# Designing a minibinder for a PTS EIIA type-2 domain protein

A histidine sits on a strand of the target, with methionine, isoleucine and leucine side chains nearby and charged helices alongside. This is the site offered to a 94-residue minibinder by a PTS EIIA type-2 domain-containing protein from Bacillaceae. All structures and binding outcomes here are predictions, with no experimental measurements behind them.

Target sequence: METNSLFQVYFNSVFKTKEEVFSFLSEIEGNDFYKKREIINLLKEREKVGSTLIAEHVVMPHVQSSLINKSQIVFIHLKKPIKDWDYHSKNVRLVIGILLKENENVQIKKSIASFIRALASEDFVSRLLNSREKEDFTKKILKPLEE

Starting binder: MIDKKIEKIEKKIEKKFDKKDEGDVDVLAELLKILIKSLSELPEVDEDFSAFMRSVRKRHRSHSHGHHDDDDDFELLYRLVMILFILFIILEPS

This is the structural model for those sequences.
Amino acid sequence: METNSLFQVYFNSVFKTKEEVFSFLSEIEGNDFYKKREIINLLKEREKVGSTLIAEHVVMPHVQSSLINKSQIVFIHLKKPIKDWDYHSKNVRLVIGILLKENENVQIKKSIASFIRALASEDFVSRLLNSREKEDFTKKILKPLEE
Amino acid sequence: MIDKKIEKIEKKIEKKFDKKDEGDVDVLAELLKILIKSLSELPEVDEDFSAFMRSVRKRHRSHSHGHHDDDDDFELLYRLVMILFILFIILEPS
């Protein structure tokens, strides 16, 4: 089975704005100037289409690009809420950033899909949001992938 | 690829979104219907996916009968639409 390298967990993060979160996401694979700028642009363009809100206090920004070399789901559990992410997204406490490689491996696609399907459960999302420790949070995000 | 998928969905919404009293719930319900159809046409369907889609269809039918018509209906539909949209992006074949 695939490893848990698909998930990255940042607990008690101190980002104050959506723009700081996007900058952080753009640097996940390193600090290449052109790559960072393009990823930030794609994230901003996605925001123009509509909200990425999936539950109260939880947003799921996402991007797919040929500039992304490894698909990742990046969890950012915020120490203080971001009060105004957008018109519909207030007091954001959990950001689930999805970075997608183009033409991704089938098995990796299935792992991502399994996790995304789990987000349809209101209880699952609530438990993630209410976790108070990184270890507990990490266990919960890995559970949909267990076999 | 994402741009094309988004544009296709937006055109279908704009075509159907001409009623004055439609509300965001009606738009989300139509989006959900479009996404359910699009995902059902994908070639790589396994049993876990099929079970999930049956669950989604069941929840969609329950809300269309209108006993739950407030902010809860909007947020549930929006969450399902977002989840299905991301599944479509991930699962659409190369």
């Amino acid at each position: 089975m695939e490893t848990n390298s698909l998930f990255q967990v940042y607990f008690n993060s101190v980002f104050k704005t959506k723009e700081e979160v996007f900058s952080f996401l753009s640097e996940i694979e390193g600090n290449d100037f052109y790559k960072k700028r393009e990823i930030i642009n794609l994230l901003k363009e996605r925001e123009k289409v509509g909200s990425t809100l999936i539950a109260e206090h939880v947003v799921m920004p996402h991007v797919q690009s040929s500039l992304i070399n490894k698909s990742q789901i990046v969890f950012i559990h915020l120490k203080k809420p971001i009060k105004d992410w957008d018109y519909h997204s207030k007091n954001v406490r959990l950001v689930i950033g999805i970075l997608l490689k183009e033409n991704e491996n089938v098995q990796i696609k299935k792992s991502i899909a399994s996790f995304i399907r789990a987000l349809a459960s209101e209880d699952f999302v609530s438990r993630l949001l209410n976790s108070r420790e990184k270890e507990d949070f990490t266990k919960k995000i890995l559970k949909p992938l267990e076999e | 690829m994402i741009d094309k998928k988004i544009e296709k969905i937006e055109k279908k919404i704009e075509k159907k979104f001409d009623k004055k009293d439609e509300g965001d719930v009606d738009v989300l319900a139509e989006l959900l219907k479009i996404l359910i159809k699009s995902l059902s046409e994908l070639p790589e369907v396994d049993e876990d996916f099929s079970a999930f889609m049956r669950s989604v269809r069941k929840r969609h039918r329950s809300h269309s009968h209108g006993h739950h018509d407030d902010d809860d209906d909007f947020e549930l539909l929006y969450r399902l639409v977002m989840i299905l949209f991301i599944l479509f992006i991930i699962l659409e074949p190369s």

The binder meets the target mainly through its fourth helix, which carries Tyr78, Arg79, Met82, Ile83, Ile86, Leu87 and Ile90, with further contacts from its first and third helices. Each trial edits the best design so far and is compared with it. Edited residues always belong to the binder.

## Trial 1: Arg79Phe and Ser94Asn

What happens to binding when the binder carries Arg79Phe and Ser94Asn?

Result: Predicted binding deteriorates sharply. Arg79 forms a salt bridge with the target's Glu122, which phenylalanine cannot do, while Ser94, in the terminal loop, only grazes the target's Asn103. The variant has no reliable modelled pose, so neither edit can be singled out. Both are dropped.

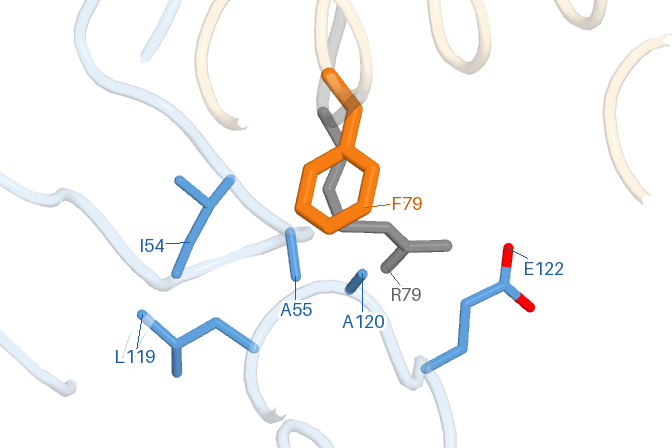
Arg79Phe, with the old side chain gray, the new one orange, and target residues including Ile54, Leu119 and Glu122 blue. Only one of the repeated predictions is pictured each time, with dashes for its possible hydrogen bonds; the text counts only contacts that most of the models share.

## Trial 2: Ile2Tyr and Leu91Ile

Do Ile2Tyr and Leu91Ile render the binder less effective?

Result: Yes, it is predicted to be less effective. In the first helix, Ile2 rests against the target's Gln64, whereas the larger tyrosine finds no lasting partner. Position 91 trades a faint contact with the target's Ala113 for one with Lys109. The binder's Ile90 gains a backbone hydrogen bond to that lysine, apparently too little to compensate. The starting design stays.

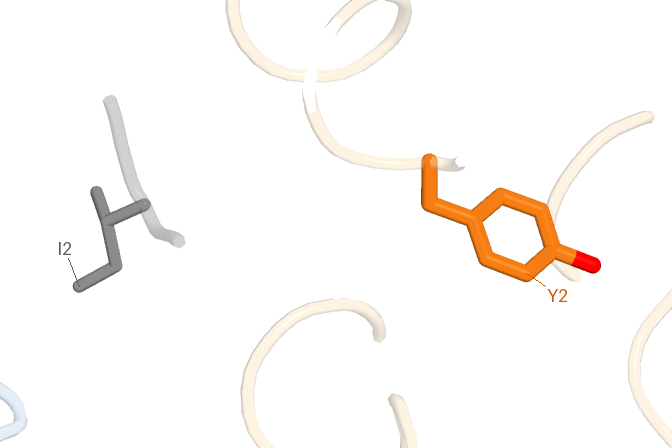
Ile2Tyr, with the old binder laid onto the new pose and no target residue close enough to draw.

## Trial 3: Glu44Asp, Ile86Leu, Glu92Pro and Ser94Val

Do Glu44Asp, Ile86Leu, Glu92Pro and Ser94Val improve recognition of the target?

Result: No, predicted recognition is much worse, and no dependable pose emerges. Of the replaced residues, only Ile86 is well engaged, nestling among the target's Met60, His62 and Ile116. Leucine branches differently and may fit poorly, though proline could also distort the loop after the fourth helix. The edits are discarded.

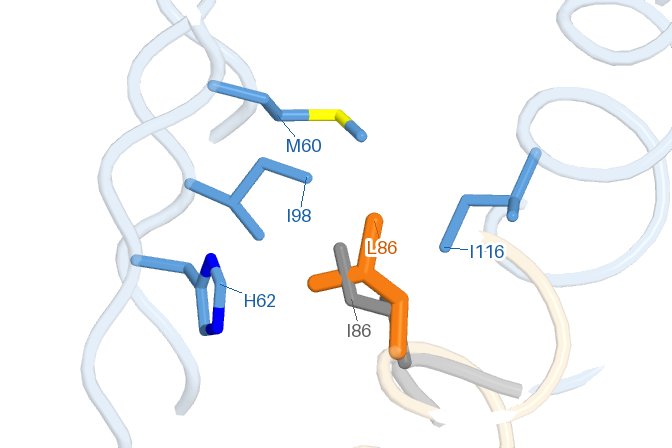
Ile86Leu beside the target's Met60, His62, Ile98 and Ile116.

## Trial 4: Glu10Phe, Ile83Met, Ile86Trp and Leu91Met

True or false: Glu10Phe, Ile83Met, Ile86Trp and Leu91Met together favor binding.

Result: False; they are predicted to disfavor it strongly. Glu10 and Leu91 are peripheral, but Ile83 lies against the target's Ile116, Leu119 and Ala120, next to the patch that Ile86 fills. Methionine and bulky tryptophan might crowd this surface, though there is no trustworthy pose to confirm it. None is kept.

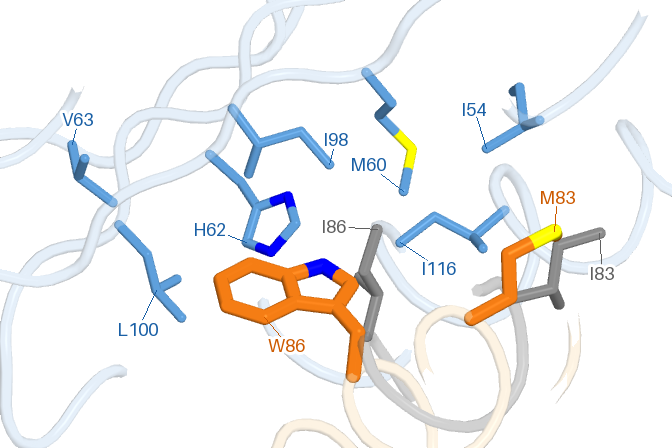
Ile86Trp and Ile83Met near the target's Ile54, Met60, His62 and Ile116.

## Trial 5: Ile2Asn, Phe52Tyr, Phe85His and Ser94Asn

Would a variant with Ile2Asn, Phe52Tyr, Phe85His and Ser94Asn outcompete the best design so far?

Result: No, it would be expected to lose. Phe52, in the third helix, covers the target's Arg117 and Ala120, but tyrosine retains only Arg117. Asn2 lets go of the target's Gln64, and the binder's Ile83 slips off Ile116. His85 skims the target's His62 as phenylalanine did. Asn94 gains a hydrogen bond to the target's Asn103 backbone, yet the lost packing seems to matter more. The edits are set aside.

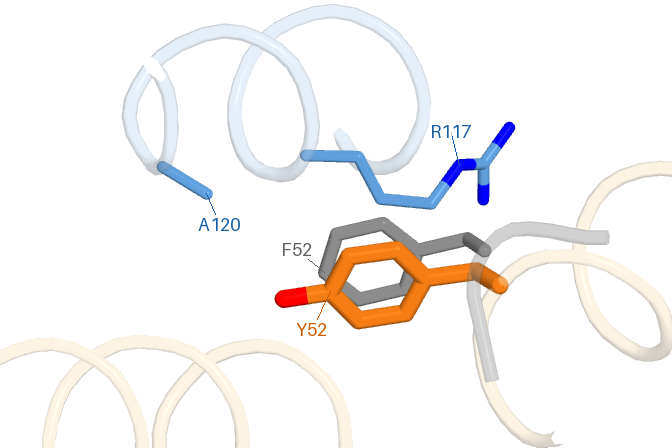
Phe52Tyr with the target's Arg117 and Ala120.

## Trial 6: Ile2Leu and Phe52Met

How does binding respond to Ile2Leu and Phe52Met?

Result: It probably deteriorates greatly, with no convincing pose in the prediction. Both edits preserve nonpolar character, so shape may be the issue. A flat ring can lie along the target's Arg117 in a way that flexible methionine may not, and leucine may meet the target's Gln64 differently. The starting design remains.

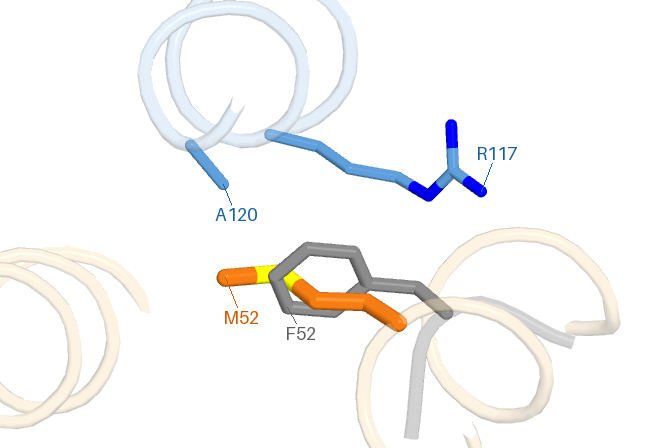
Phe52Met with the target's Arg117 and Ala120.

## Trial 7: Ile86Tyr and Ile90Ala

Do Ile86Tyr and Ile90Ala make the binder less effective?

Result: Yes, far less effective by prediction. Ile90 reaches the target's Leu100, Lys109 and Ile112, and alanine would leave much of that space empty. One turn away, tyrosine brings a large ring to the patch by the target's His62. A gap, crowding or both could explain why no credible pose appears. Neither edit stays.

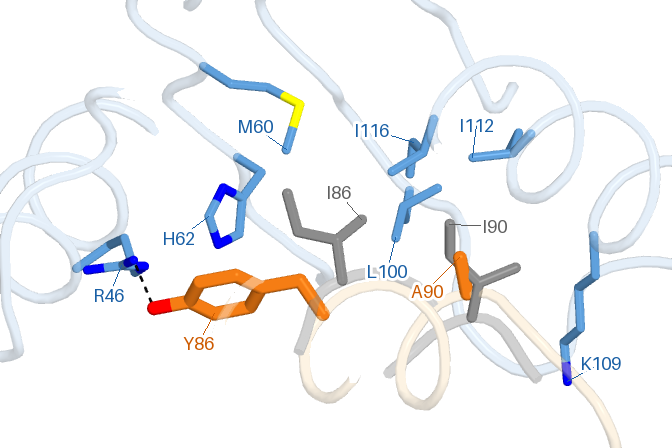
Ile86Tyr and Ile90Ala among the target's Met60, His62, Leu100, Lys109, Ile112 and Ile116.

## Trial 8: Tyr78Ser, Arg79Thr, Ile83Thr and Ile86Val

Do Tyr78Ser, Arg79Thr, Ile83Thr and Ile86Val confer better recognition?

Result: No, computed recognition worsens markedly, and the pose is uncertain. Tyr78 leans on the target's Ser51 and Leu53, while the other positions meet Glu122 and the nonpolar surface around Ile116. Every replacement is smaller, and Thr83 puts a hydroxyl against hydrocarbon. The combined loss of packing is a plausible cause, though no single edit is implicated. The set is rejected.

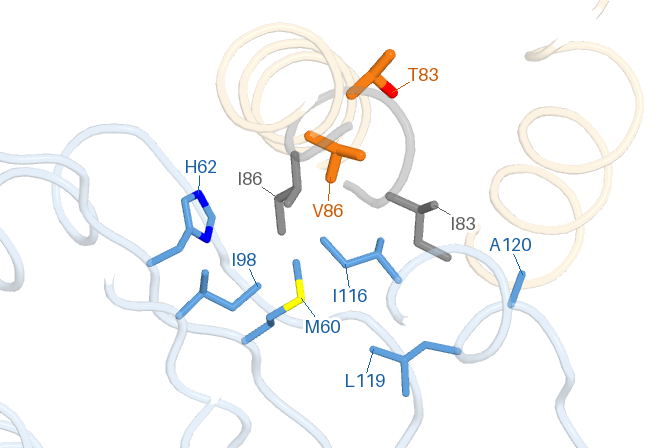
Ile86Val and Ile83Thr near the target's Met60, His62, Ile116, Leu119 and Ala120.

## Trial 9: Met82Gln and Ile90Val

True or false: Met82Gln and Ile90Val would favor binding.

Result: True, according to the prediction. Met82 lies against the target's loop at Thr52 and Ile54. Glutamine keeps the Ile54 contact and hydrogen-bonds to the Ser51 backbone, suggesting that this loop suits a side chain with a polar tip. Val90 gives up the target's Leu100 but holds Lys109 and Ile112.

Elsewhere, the binder's Lys5, Lys20 and Tyr78 gain hydrogen bonds to the target's Gln64, Val49 backbone and Ser51 respectively, while Ile83 loses Ile116. The edits share the credit, and both are carried forward.

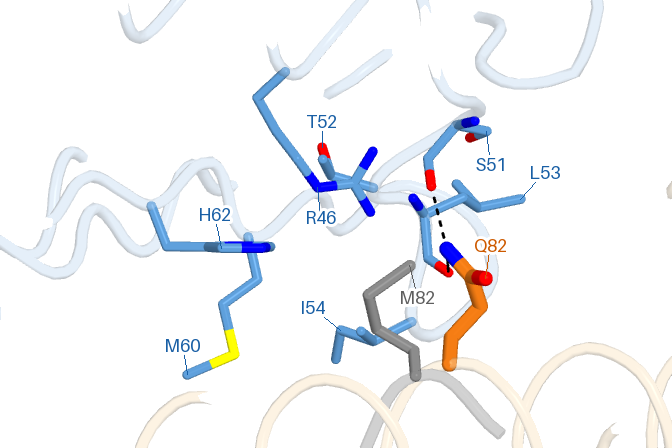
Met82Gln beside the target's Arg46, Ser51, Thr52, Leu53 and Ile54.

## Trial 10: Phe52Asn, Ile86Thr, Leu87Trp and Leu91Gln

Would a variant with Phe52Asn, Ile86Thr, Leu87Trp and Leu91Gln outcompete the best design so far?

Result: No, it is predicted to lose by a wide margin and has no reliable pose. Polar side chains replace Phe52, Ile86 and Leu91, which all cover hydrocarbon on the target. Tryptophan may also be too large where Leu87 fits against the target's Ala113, Ile116 and Arg117. All are dropped.

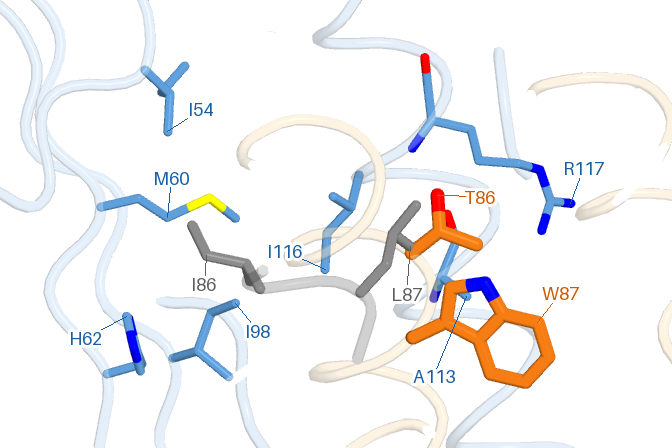
Ile86Thr and Leu87Trp, with the variant laid onto the earlier design's pose, near the target's Met60, His62, Ala113, Ile116 and Arg117.

## Trial 11: Ile13Tyr and Ile89Leu

What becomes of binding with Ile13Tyr and Ile89Leu?

Result: Predicted binding falls steeply. Position 13 has no steady target partner before or after, and Leu89 settles against the target's Leu100, which isoleucine only brushed. However, the binder's Ile2 loses the target's His62, Val63 and Gln64. Tyr13 might displace the first helix, but the contacts do not clearly explain so large a drop. Neither edit is retained.

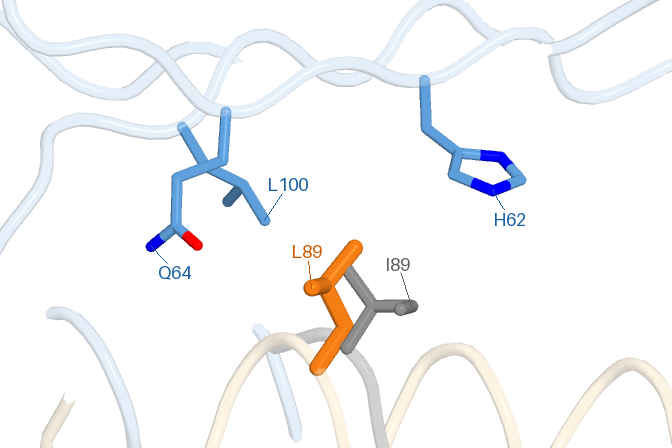
Ile89Leu with the target's His62, Gln64 and Leu100.

## Trial 12: Ile83Leu and Ser94Asn

Do Ile83Leu and Ser94Asn leave the binder less effective?

Result: No; it is predicted to be about equally effective. Leu83 keeps the target's Ile54, Leu119 and Ala120 and adds Ile116. Asn94 preserves serine's hydrogen bond to the target's Gln64 and also touches Asn103. Meanwhile, the binder's Glu22 and Tyr78 lose hydrogen bonds to the target's Ser51, so gains and losses may cancel. The trial 9 design stays.

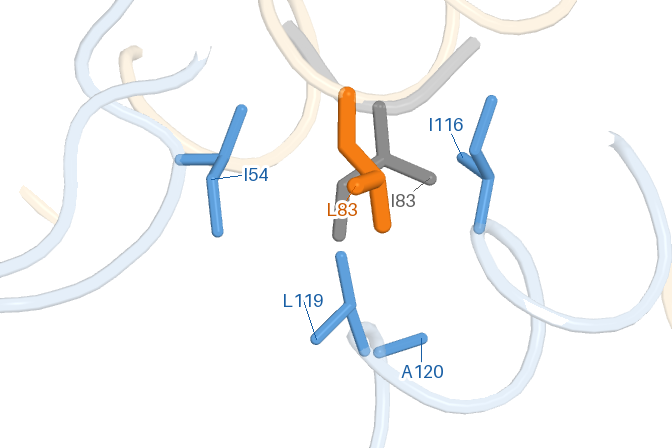
Ile83Leu with the target's Ile54, Ile116, Leu119 and Ala120.

## Trial 13: Asp48Glu, Phe49Thr, Leu76His and Ile83Leu

Do Asp48Glu, Phe49Thr, Leu76His and Ile83Leu improve recognition?

Result: Yes, predicted recognition improves. In the third helix, Phe49 only skirts the target's Arg117, whereas threonine's hydroxyl hydrogen-bonds to it. Glu48 stays as marginal as aspartate, His76 lightly meets the target's Glu122, and Leu83 keeps isoleucine's partners.

The binder's Val90 also gains the target's Ile116, and Ser94 bonds to the Asn103 backbone, although the Ser51 bonds from Glu22 and Tyr78 disappear. Thr49 is a plausible contributor, but its effect is not isolated. All the edits are carried forward.

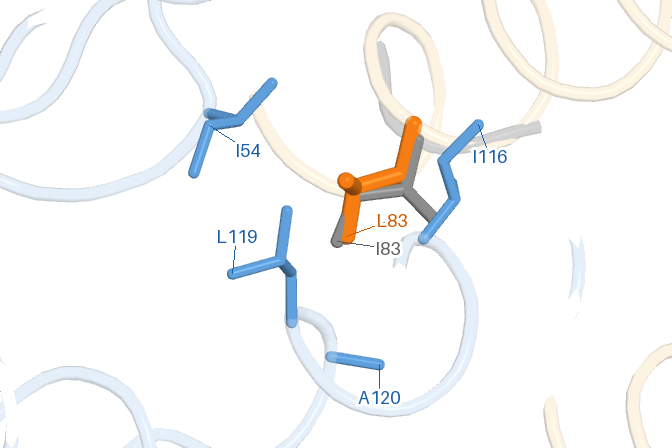
Ile83Leu amid the target's Ile54, Ile116, Leu119 and Ala120.

## Trial 14: Arg79Thr and Leu91Phe

True or false: Arg79Thr and Leu91Phe would favor binding.

Result: True; modelled binding improves, and the pose shifts. By now Arg79 lies along the target's Ile54, Ala55 and Glu56, without its original salt bridge. The shorter threonine stays against Ile54 and hydrogen-bonds to its backbone. Phe91 meets the target's Ala113 as leucine did.

The binder's Glu44 gains a salt bridge to Lys109, Tyr78 bonds to the Ser51 backbone, and Gln82 bonds to Arg46. In exchange, Leu83, Val90 and Ser94 lose the target's Ile54, Ile116 and Gln64 respectively. Arg79Thr was also part of trial 8, so its value probably depends on the surrounding residues. Both edits are kept.

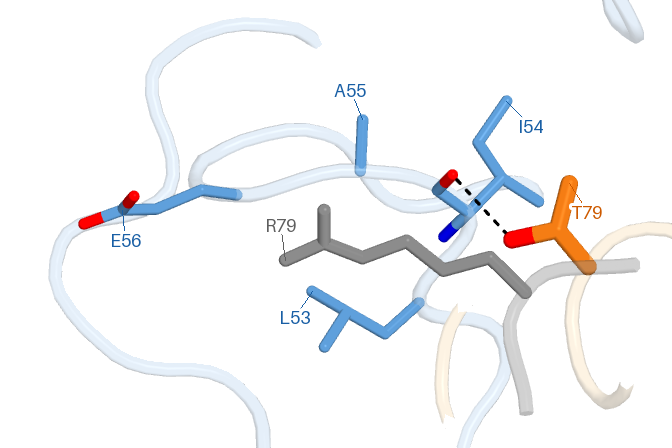
Arg79Thr beside the target's Leu53, Ile54, Ala55 and Glu56.

## Trial 15: Asp69Thr and Ser94Asn

Would a variant with Asp69Thr and Ser94Asn outcompete the best design so far?

Result: Plausibly not; they look evenly matched in the prediction. Loop position 69 makes no lasting target contact with either side chain. Asn94 exchanges serine's hydrogen bond to the target's Asn103 for contact with Glu102, suggesting that this edge accepts either polar residue. The edits are not adopted.

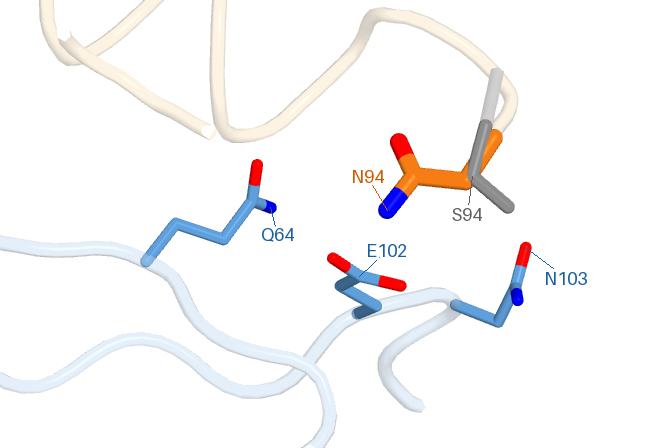
Ser94Asn with the target's Gln64, Glu102 and Asn103.

## Trial 16: Asp46Glu and Leu83Val

What happens to binding with Asp46Glu and Leu83Val?

Result: It is predicted to deteriorate greatly. The shorter Val83 keeps the target's Ile116, Leu119 and Ala120 but no longer reaches Met60. Glu46, in a loop, loses aspartate's faint contacts with the target's Lys110 and Arg117. The binder's Thr49 and Tyr78 also lose their holds on Arg117 and Ser51. New contacts, including a salt bridge from the binder's Glu48 to Lys110, apparently cannot compensate. Both edits are dropped.

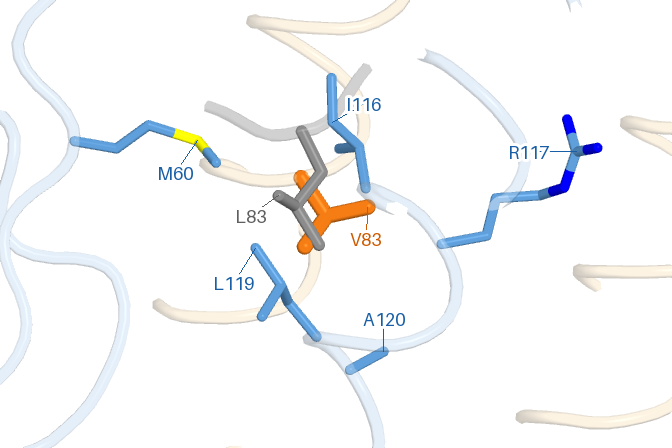
Leu83Val with the target's Met60, Ile116, Arg117, Leu119 and Ala120.

## The final design

The best design overall comes from trial 14 and carries Asp48Glu, Phe49Thr, Leu76His, Arg79Thr, Met82Gln, Ile83Leu, Ile90Val and Leu91Phe. It is predicted to bind far better than the starting design, with a confidently modelled interface.

Final binder: MIDKKIEKIEKKIEKKFDKKDEGDVDVLAELLKILIKSLSELPEVDEETSAFMRSVRKRHRSHSHGHHDDDDDFEHLYTLVQLLFILFIVFEPS

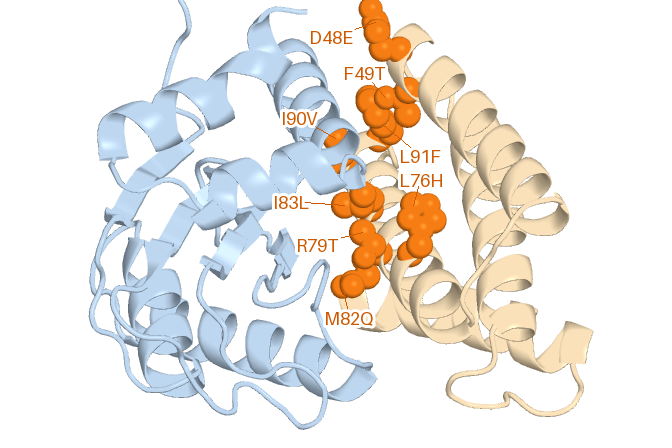
The whole final complex, with the target pale blue, the binder pale orange and side chains that differ from the start as orange spheres.

## What this target wants

The predictions favor a helix with medium-sized nonpolar side chains at its center. The binder's Leu83, Ile86 and Leu87 surround the target's Ile116, and Ile86 also meets Met60 and His62. Binder Phe85, Ile89, Val90 and Phe91 extend this surface across the target's His62, Leu100, Lys109 and Ala113. From the other helices, Phe52 covers Arg117 and Ala120, and Ile2 rests on Gln64.

Around this core, the predictions favor polar partners. The binder's Tyr78, Thr79 and Gln82 hydrogen-bond to the target's backbone between Ser51 and Ile54, and Gln82 also reaches Arg46. Binder Thr49 pairs with Arg117 and Glu44 with Lys109, while position 94 accepts serine or asparagine.

The predictions discourage replacing Ile86, Phe52 or Ile2, putting valine or threonine at 83, and cutting position 90 down to alanine. Every such variant fares worse, although each carries other edits too, so these are cautions drawn from combinations.